The target was barrier-to-autointegration factor.

Target sequence: MATPSAKHATFASRSIKGVGVGDVPGIGDKSKERLSKEKITKAQQLLGHFLILDMDKEKFKDFLQKFGMNEKQQTDAFNAVNDWAEQHL

Starting antibody Fv (each chain numbered sequentially; H: marks heavy-chain and L: light-chain residues, while target residues have no prefix): VH: EVQLVESGGGLVQPGGSLRLSCAASGFTLSSYSMHWVRQAPGKGLEWVASIRVLFEIIYYADSVKGRFTISADTSKNTAYLQMNSLRAEDTAVYYCARSLDPFPPNDYFAYWGQGTLVTVSS VL: DIQMTQSPSSLSASVGDRVTITCRASQSIYNSLAWYQQKPGKAPKLLIYSASTLQSGVPSRFSGSRSGTDFTLTISSLQPEDFATYYCQQDYGDSITFGQGTKVEIK

The two are predicted to dock like this:
Amino acid sequence: MATPSAKHATFASRSIKGVGVGDVPGIGDKSKERLSKEKITKAQQLLGHFLILDMDKEKFKDFLQKFGMNEKQQTDAFNAVNDWAEQHL
Amino acid sequence: EVQLVESGGGLVQPGGSLRLSCAASGFTLSSYSMHWVRQAPGKGLEWVASIRVLFEIIYYADSVKGRFTISADTSKNTAYLQMNSLRAEDTAVYYCARSLDPFPPNDYFAYWGQGTLVTVSS
Amino acid sequence: DIQMTQSPSSLSASVGDRVTITCRASQSIYNSLAWYQQKPGKAPKLLIYSASTLQSGVPSRFSGSRSGTDFTLTISSLQPEDFATYYCQQDYGDSITFGQGTKVEIK
Repeated sequence: MATPSAKHATFASRSIKGVGVGDVPGIGDKSKERLSKEKITKAQQLLGHFLILDMDKEKFKDFLQKFGMNEKQQTDAFNAVNDWAEQHL
Repeated sequence: EVQLVESGGGLVQPGGSLRLSCAASGFTLSSYSMHWVRQAPGKGLEWVASIRVLFEIIYYADSVKGRFTISADTSKNTAYLQMNSLRAEDTAVYYCARSLDPFPPNDYFAYWGQGTLVTVSS
Repeated sequence: DIQMTQSPSSLSASVGDRVTITCRASQSIYNSLAWYQQKPGKAPKLLIYSASTLQSGVPSRFSGSRSGTDFTLTISSLQPEDFATYYCQQDYGDSITFGQGTKVEIK
């Protein structure tokens, strides 16, 4: 198993309050813009959608595809949000 | 138990206007995304417009942008498509559809009405 | 816009045959694809979403698969009620596009 990136480790280890959606691993500038069109600008809002999907990996990745995210980006974002949720919920 | 019933189709002259209604039952409209998809006679399916009802987030196909307006009235559990500056190529059966899941937004059309015919002809 | 190219445009098959319909995306769309069945005079019906997930109430003879940008709808044993036109639809990025449709005739 590969070591988590520094961005992942930082995200998963701290409060989600006030964190921009672009600070979630896997979310680049293009995805950030598309998410903003859906009024998803904060990591807590993305977490909210993850929770509505019952933390389901495939459903969350399918949702992320809507914002033009590739397989690696989807996986990185899922892993980060899921790890955060397991540590802090 | 989910039902969608379109109404308001008919014959209209080019340049005219028509308002389509999609009456929903069996679910709360504000929880879902609603869509209009059309099908010209003998042709395939074409997406027209979508609304994320709760957040009022709206998308249009380029072919209708500026001419059509999608809206929803949650008190009547009804979605609408206002069609202005109609053209012959807008002739189609218009379906309303509901997304598969309430959130997050998606465009898999799980429930469909039976459609209403719009004919744009002189 | 992402173009969805279906093949064949039509086919004839006998009851009991295995039928495959292909949809090719003009770029990678990962698993962001649905299949619909439409019978004459009726609204479309969702069969499969997310490339391979069977919608509730759809018979198990229907299945979907993906290889790269090629997506396949398979009917393992064609039934008389499967006479219909089938459409693929992508849900990747900002736009929504359908394939042109495949008409399945039973002979």

Every structure and binding effect described here was computed rather than measured.

The first design combined H:p.Phe55Tyr, H:p.Tyr59Lys and L:p.Ser50His, and was predicted to be strongly affinity-reducing, so the starting design was kept. Originally, H:Tyr59 in CDR-H2 packed against and hydrogen-bonded to Glu38, while H:Phe55 and L:Ser50 only grazed Lys39 and Asp62, respectively. The variant could not be placed reliably on the target. Losing the tyrosine may have mattered, but no substitution could be singled out.

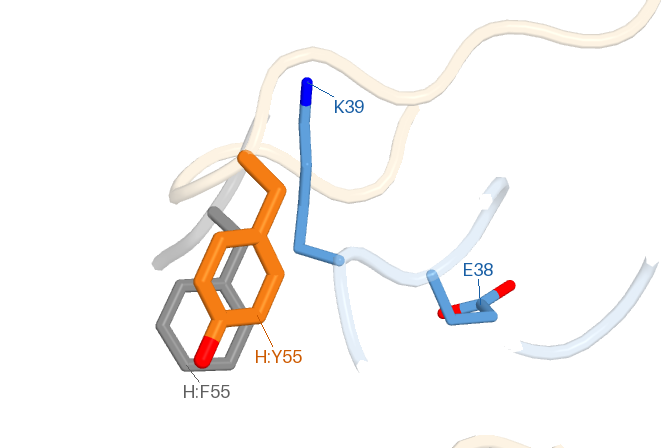
H:p.Phe55Tyr near Glu38 and Lys39, with the old side chain gray, the new one orange and target residues blue. Only one of the repeated predictions is pictured each time, with dashes for its possible hydrogen bonds; the description keeps to bonds found in a majority of the models.

Carrying L:p.Tyr30Gln, the binder was expected to attach about as firmly as the starting design, which was retained. This CDR-L1 tyrosine had rested against Gln65, Asn70 and Glu71. Glutamine kept Gln65 and Asn70, suggesting that the ring and its reach to Glu71 added little.

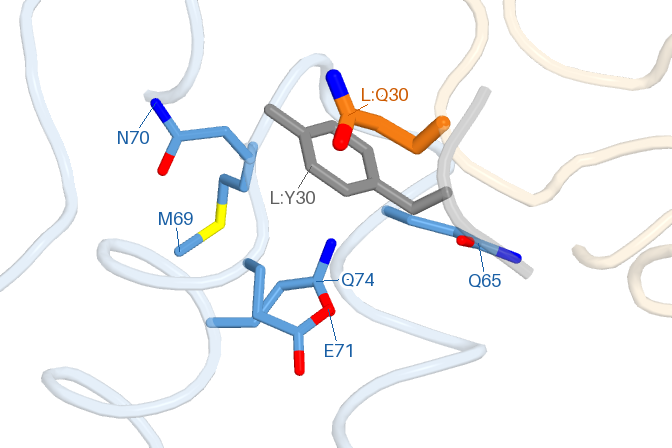
L:p.Tyr30Gln beside Gln65, Asn70 and Glu71.

With H:p.Pro104Leu, H:p.Pro105Phe and L:p.Asn31His, the binder was predicted to associate far less readily than the starting design. In CDR-H3, H:Pro104 had lain against Leu53 and Phe63, and H:Pro105 against Glu38 and Phe63; L:Asn31 had made a backbone hydrogen bond with Gln65. No dependable binding geometry emerged. Proline restricts the backbone, so replacing both may have loosened the loop.

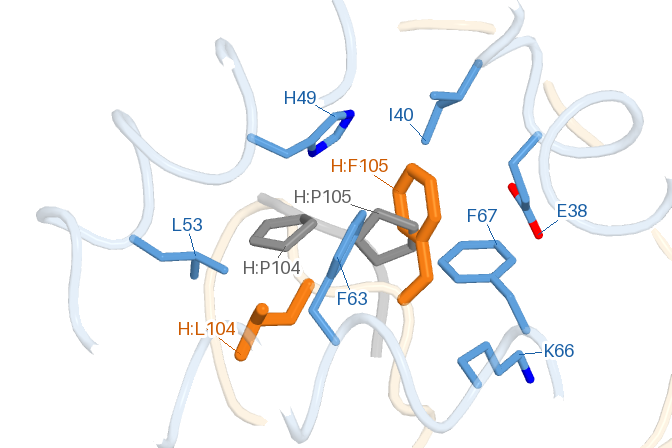
H:p.Pro104Leu and H:p.Pro105Phe among Glu38, Leu53, Phe63 and Lys66.

The H:p.Pro105Gln variant, also built from the starting design, was predicted to be the weaker binder. Proline's packing against Glu38 and Phe63 gave way to an uncertain placement on the target. This position apparently preferred a compact, rigid ring to a flexible polar chain.

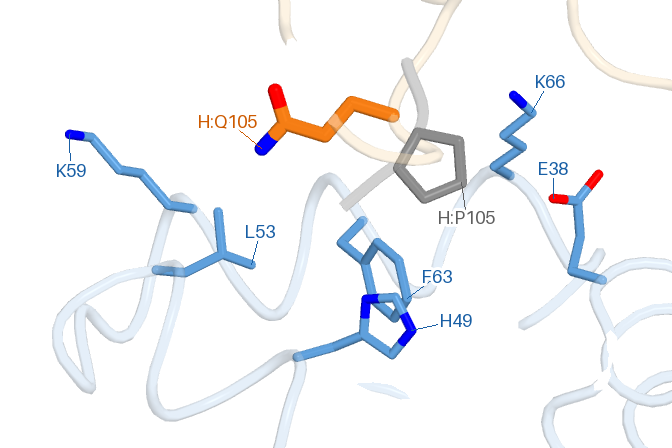
H:p.Pro105Gln with Glu38, Phe63 and Lys66.

In predicted binding, H:p.Phe103His left the binder on par with the starting design and was not kept. Either ring packed against Ile52 from CDR-H3, and in the variant H:Phe55 settled against Lys39. A more polar ring seemed acceptable beside Ile52.

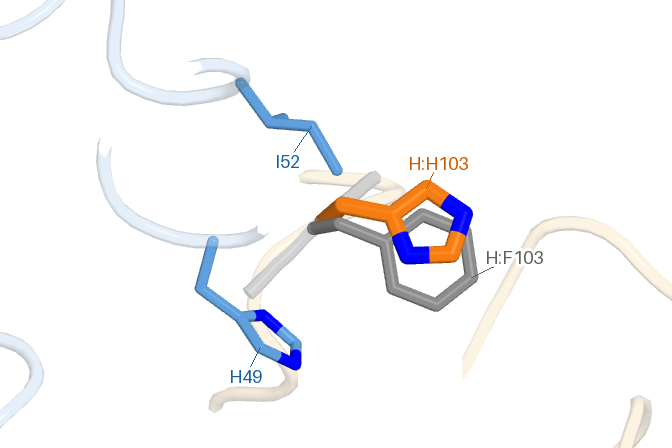
H:p.Phe103His next to His49 and Ile52.

The L:p.Tyr30Phe mutant was computed to be roughly affinity-neutral and was set aside. Like glutamine, phenylalanine retained Gln65 and Asn70 but lost Glu71, so the tyrosine hydroxyl appeared dispensable.

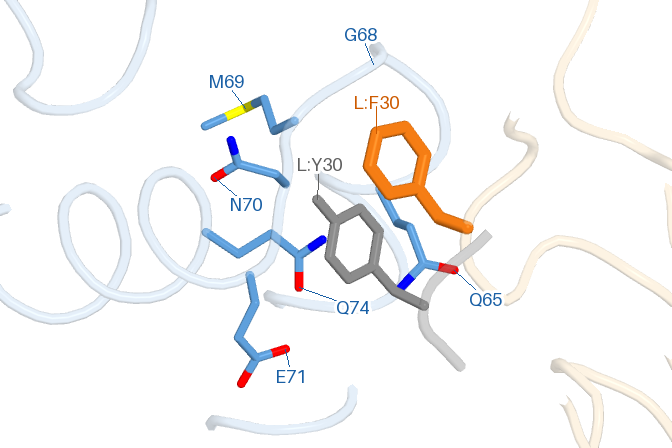
L:p.Tyr30Phe near Gln65, Asn70 and Glu71.

Bearing L:p.Tyr92His, the binder was predicted to attach with about equal firmness, so the starting design stayed. This CDR-L3 tyrosine had packed against Gln65 and Gly68 and hydrogen-bonded to the Gly68 backbone. Histidine still touched Gly68 but bonded to the Gln65 backbone. Another hydrogen-bonding ring could apparently do similar work.

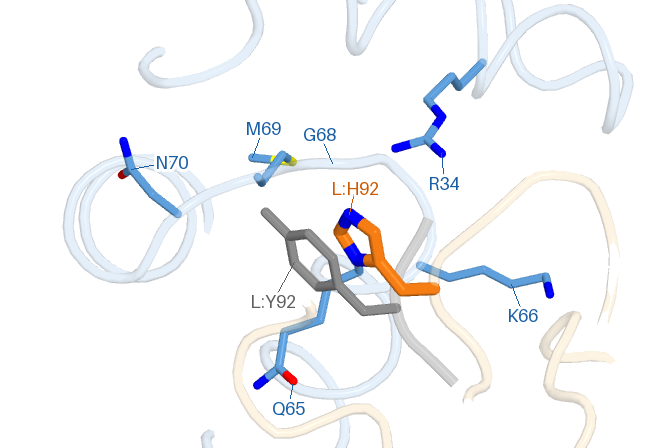
L:p.Tyr92His alongside Gln65, Gly68 and Met69.

The L:p.Asp91Glu variant was expected to associate about as readily as the starting design and was not adopted. At this CDR-L3 position, both acids formed a salt bridge with Lys66. Glutamate added a backbone hydrogen bond there, perhaps offset by H:Pro105 losing Phe63.

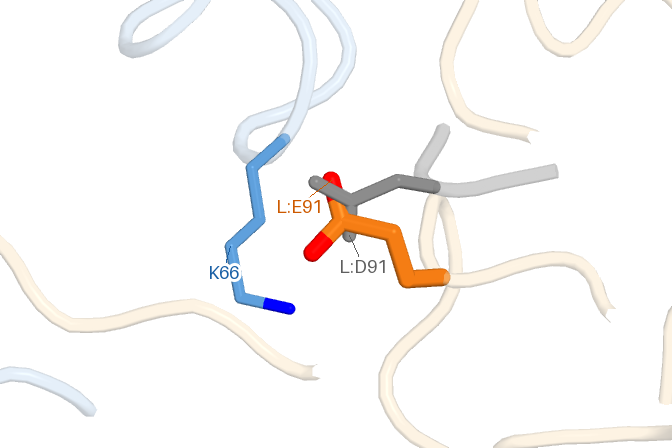
L:p.Asp91Glu beside Lys66.

Built from the starting design, the L:p.Asn31Thr variant was the stronger predicted binder and became the best design so far. Threonine preserved asparagine's backbone hydrogen bond with Gln65 and added another hydrogen bond to that residue. Its short hydroxyl-bearing side chain plausibly suited this close CDR-L1 contact. Elsewhere, Lys37 gained packing from H:Tyr59 but lost its salt bridge with L:Asp94.

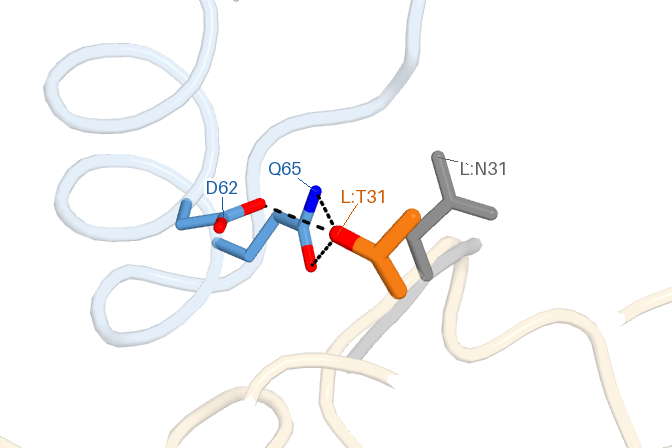
L:p.Asn31Thr with Asp62 and Gln65.

For modelled binding, adding L:p.Ser32Arg made the binder superior to the best design so far, and it was carried forward. This CDR-L1 serine had hydrogen-bonded to Gln65. Arginine instead lay along Gln65 and Lys66 and reached Asp62 with a salt bridge and a hydrogen bond to its backbone. Pairing with this acid presumably outweighed repulsion from Lys66.

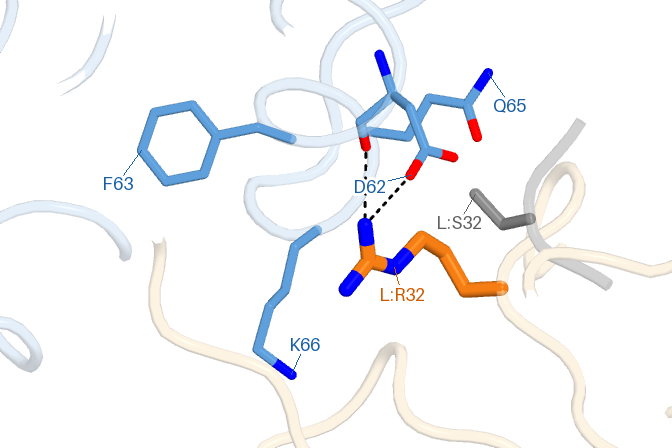
L:p.Ser32Arg among Asp62, Gln65 and Lys66.

The combination of H:p.Pro104Leu, L:p.Arg32Ser and L:p.Asp91Arg was predicted to be affinity-enhancing and became the best design so far. L:Arg91 exchanged aspartate's contacts with Lys66 for the Asp62 bonds previously made by L:Arg32, while the restored serine regained its hydrogen bonds with Gln65. H:Leu104 covered Ile52 and Leu53, where proline had met Leu53 and Phe63. Bonding to Asp62 and Gln65 together may have helped, although the individual contributions remained unresolved.

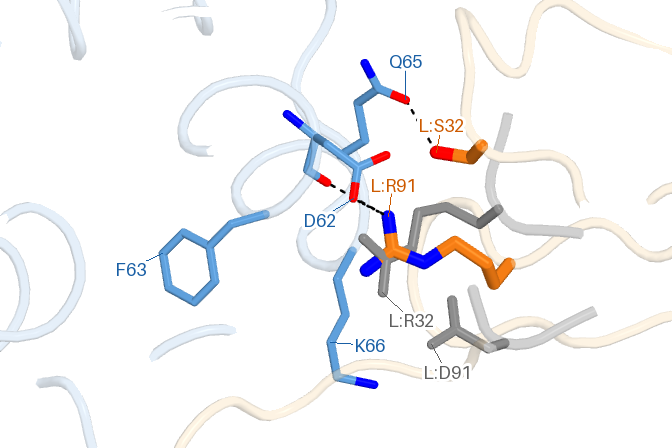
L:p.Arg32Ser and L:p.Asp91Arg near Asp62, Gln65 and Lys66.

Carrying H:p.Ile58Thr, the binder was expected to attach about as firmly as the best design so far, which was retained. Isoleucine had made a backbone hydrogen bond with Lys37, whereas threonine scarcely reached it. That CDR-H2 bond seemed to contribute little.

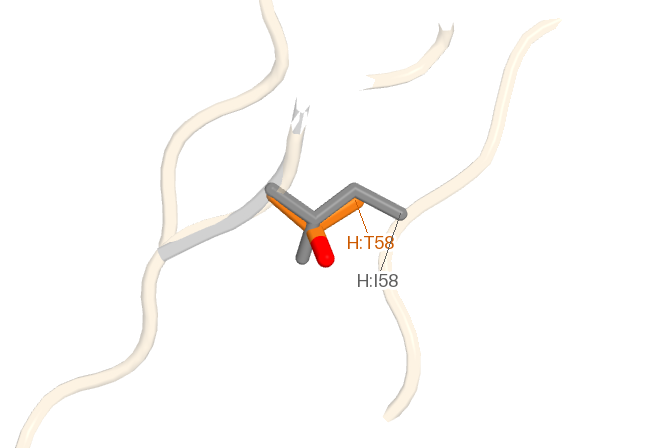
H:p.Ile58Thr, with no target residue close enough to draw.

With H:p.Phe55Trp, H:p.Tyr59Glu and L:p.Ser32Asn, the binder was predicted to associate far less readily than the best design so far. H:Phe55 had contacted Lys39, H:Tyr59 had engaged Lys37 and Glu38, and L:Ser32 had bonded to Gln65. The new complex was too uncertain to assign contacts. Glutamate might have repelled Glu38, but the added bulk of tryptophan or asparagine could also have interfered.

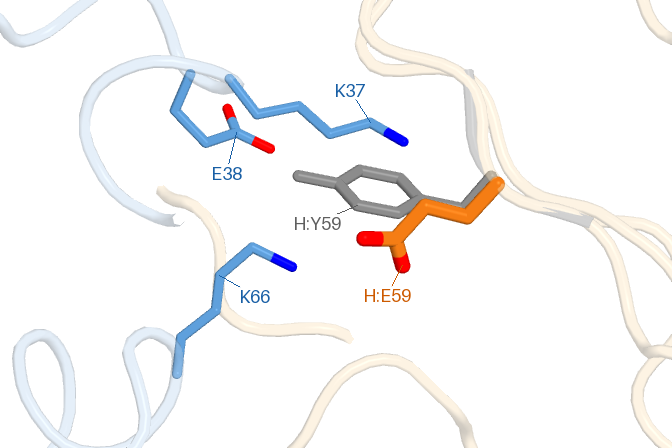
H:p.Tyr59Glu overlaid on the earlier design's pose, near Lys37, Glu38 and Lys66.

The H:p.Arg52Asn variant, built from the best design so far, was computed to be a much weaker binder. Arginine had formed a salt bridge with Glu38; the shorter, neutral asparagine made no lasting contact. H:Ile57 and H:Ile58 also lost Lys37, suggesting that the charge pair helped position CDR-H2.

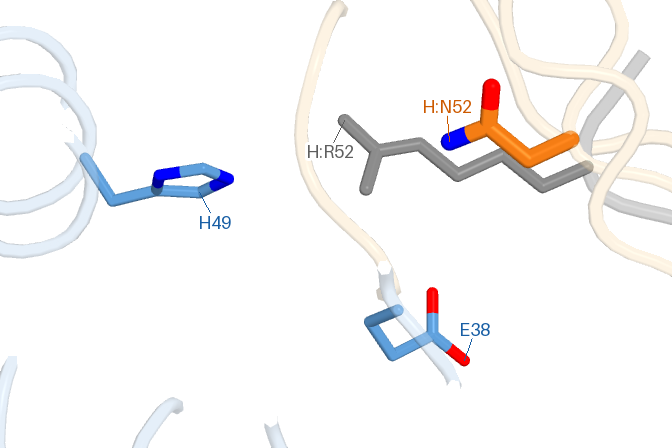
H:p.Arg52Asn with Glu38 and His49.

In predicted binding, L:p.Tyr92Gln made the binder far inferior to the best design so far. By this stage, tyrosine lay against Gln65, Gly68 and Met69 and hydrogen-bonded to the backbones of the latter two. Glutamine yielded no trustworthy arrangement. Since histidine had been tolerated, albeit in an earlier background, a flat ring probably mattered.

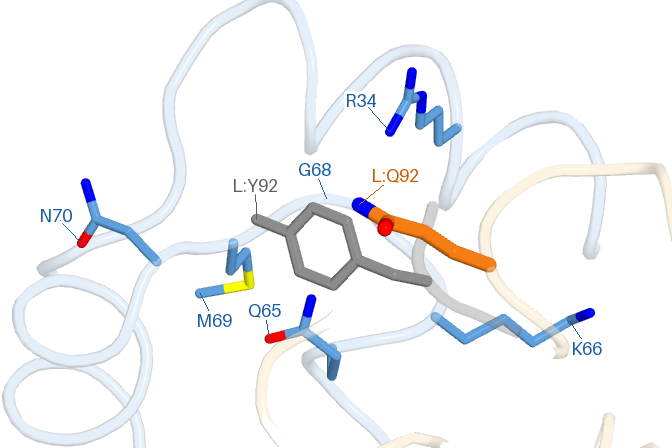
L:p.Tyr92Gln beside Gln65, Gly68 and Met69.

The mutant combining H:p.Ile58Tyr, L:p.Thr31Gln and L:p.Arg91Asp was predicted to be strongly affinity-reducing and was discarded. H:Tyr58 lost the backbone bond with Lys37, and L:Gln31 kept only the backbone bond with Gln65. L:Asp91 paired with Lys66 in place of arginine's partner Asp62, while H:Asp107 lost its own bridge to Lys66. The acids may have competed for that lysine, but no single cause was isolated.

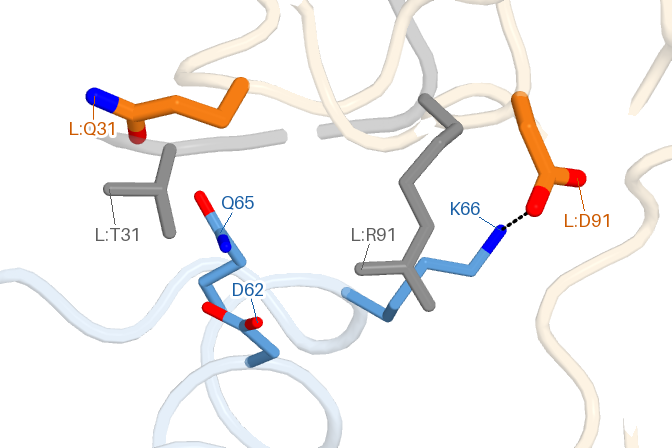
L:p.Arg91Asp and L:p.Thr31Gln among Asp62, Gln65 and Lys66.

The best design overall carried H:p.Pro104Leu, L:p.Asn31Thr and L:p.Asp91Arg, and was predicted to bind far better than the start, with a confidently modelled interface.

Final sequence: VH: EVQLVESGGGLVQPGGSLRLSCAASGFTLSSYSMHWVRQAPGKGLEWVASIRVLFEIIYYADSVKGRFTISADTSKNTAYLQMNSLRAEDTAVYYCARSLDPFLPNDYFAYWGQGTLVTVSS VL: DIQMTQSPSSLSASVGDRVTITCRASQSIYTSLAWYQQKPGKAPKLLIYSASTLQSGVPSRFSGSRSGTDFTLTISSLQPEDFATYYCQQRYGDSITFGQGTKVEIK

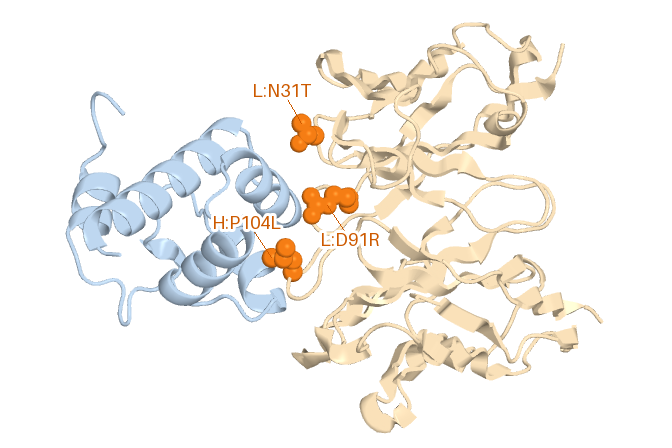
The final complex, with the target pale blue, the binder pale orange and side chains differing from the start as orange spheres.

On the light chain, the predictions favored small hydroxyl-bearing residues, L:Thr31 and L:Ser32, bonding to Gln65, together with an arginine reaching Asp62, supplied in the best design by L:Arg91. They also favored a hydrogen-bonding ring such as L:Tyr92 against the Gly68 loop. On the heavy chain, they favored the long, positive H:Arg52 opposite Glu38 and the rigid H:Pro105 against Glu38 and Phe63. Less directly supported were hydrophobic H:Leu104 on Ile52 and Leu53, aromatic H:Tyr59 at Glu38, and acidic H:Asp107 at Lys66.

L:Tyr30, H:Phe103 and H:Ile58 tolerated the single substitutions tried, without predicted gain. The predictions argued against replacing H:Arg52, H:Pro105 or L:Tyr92 with neutral amides and, less certainly, against putting either charge in place of H:Tyr59.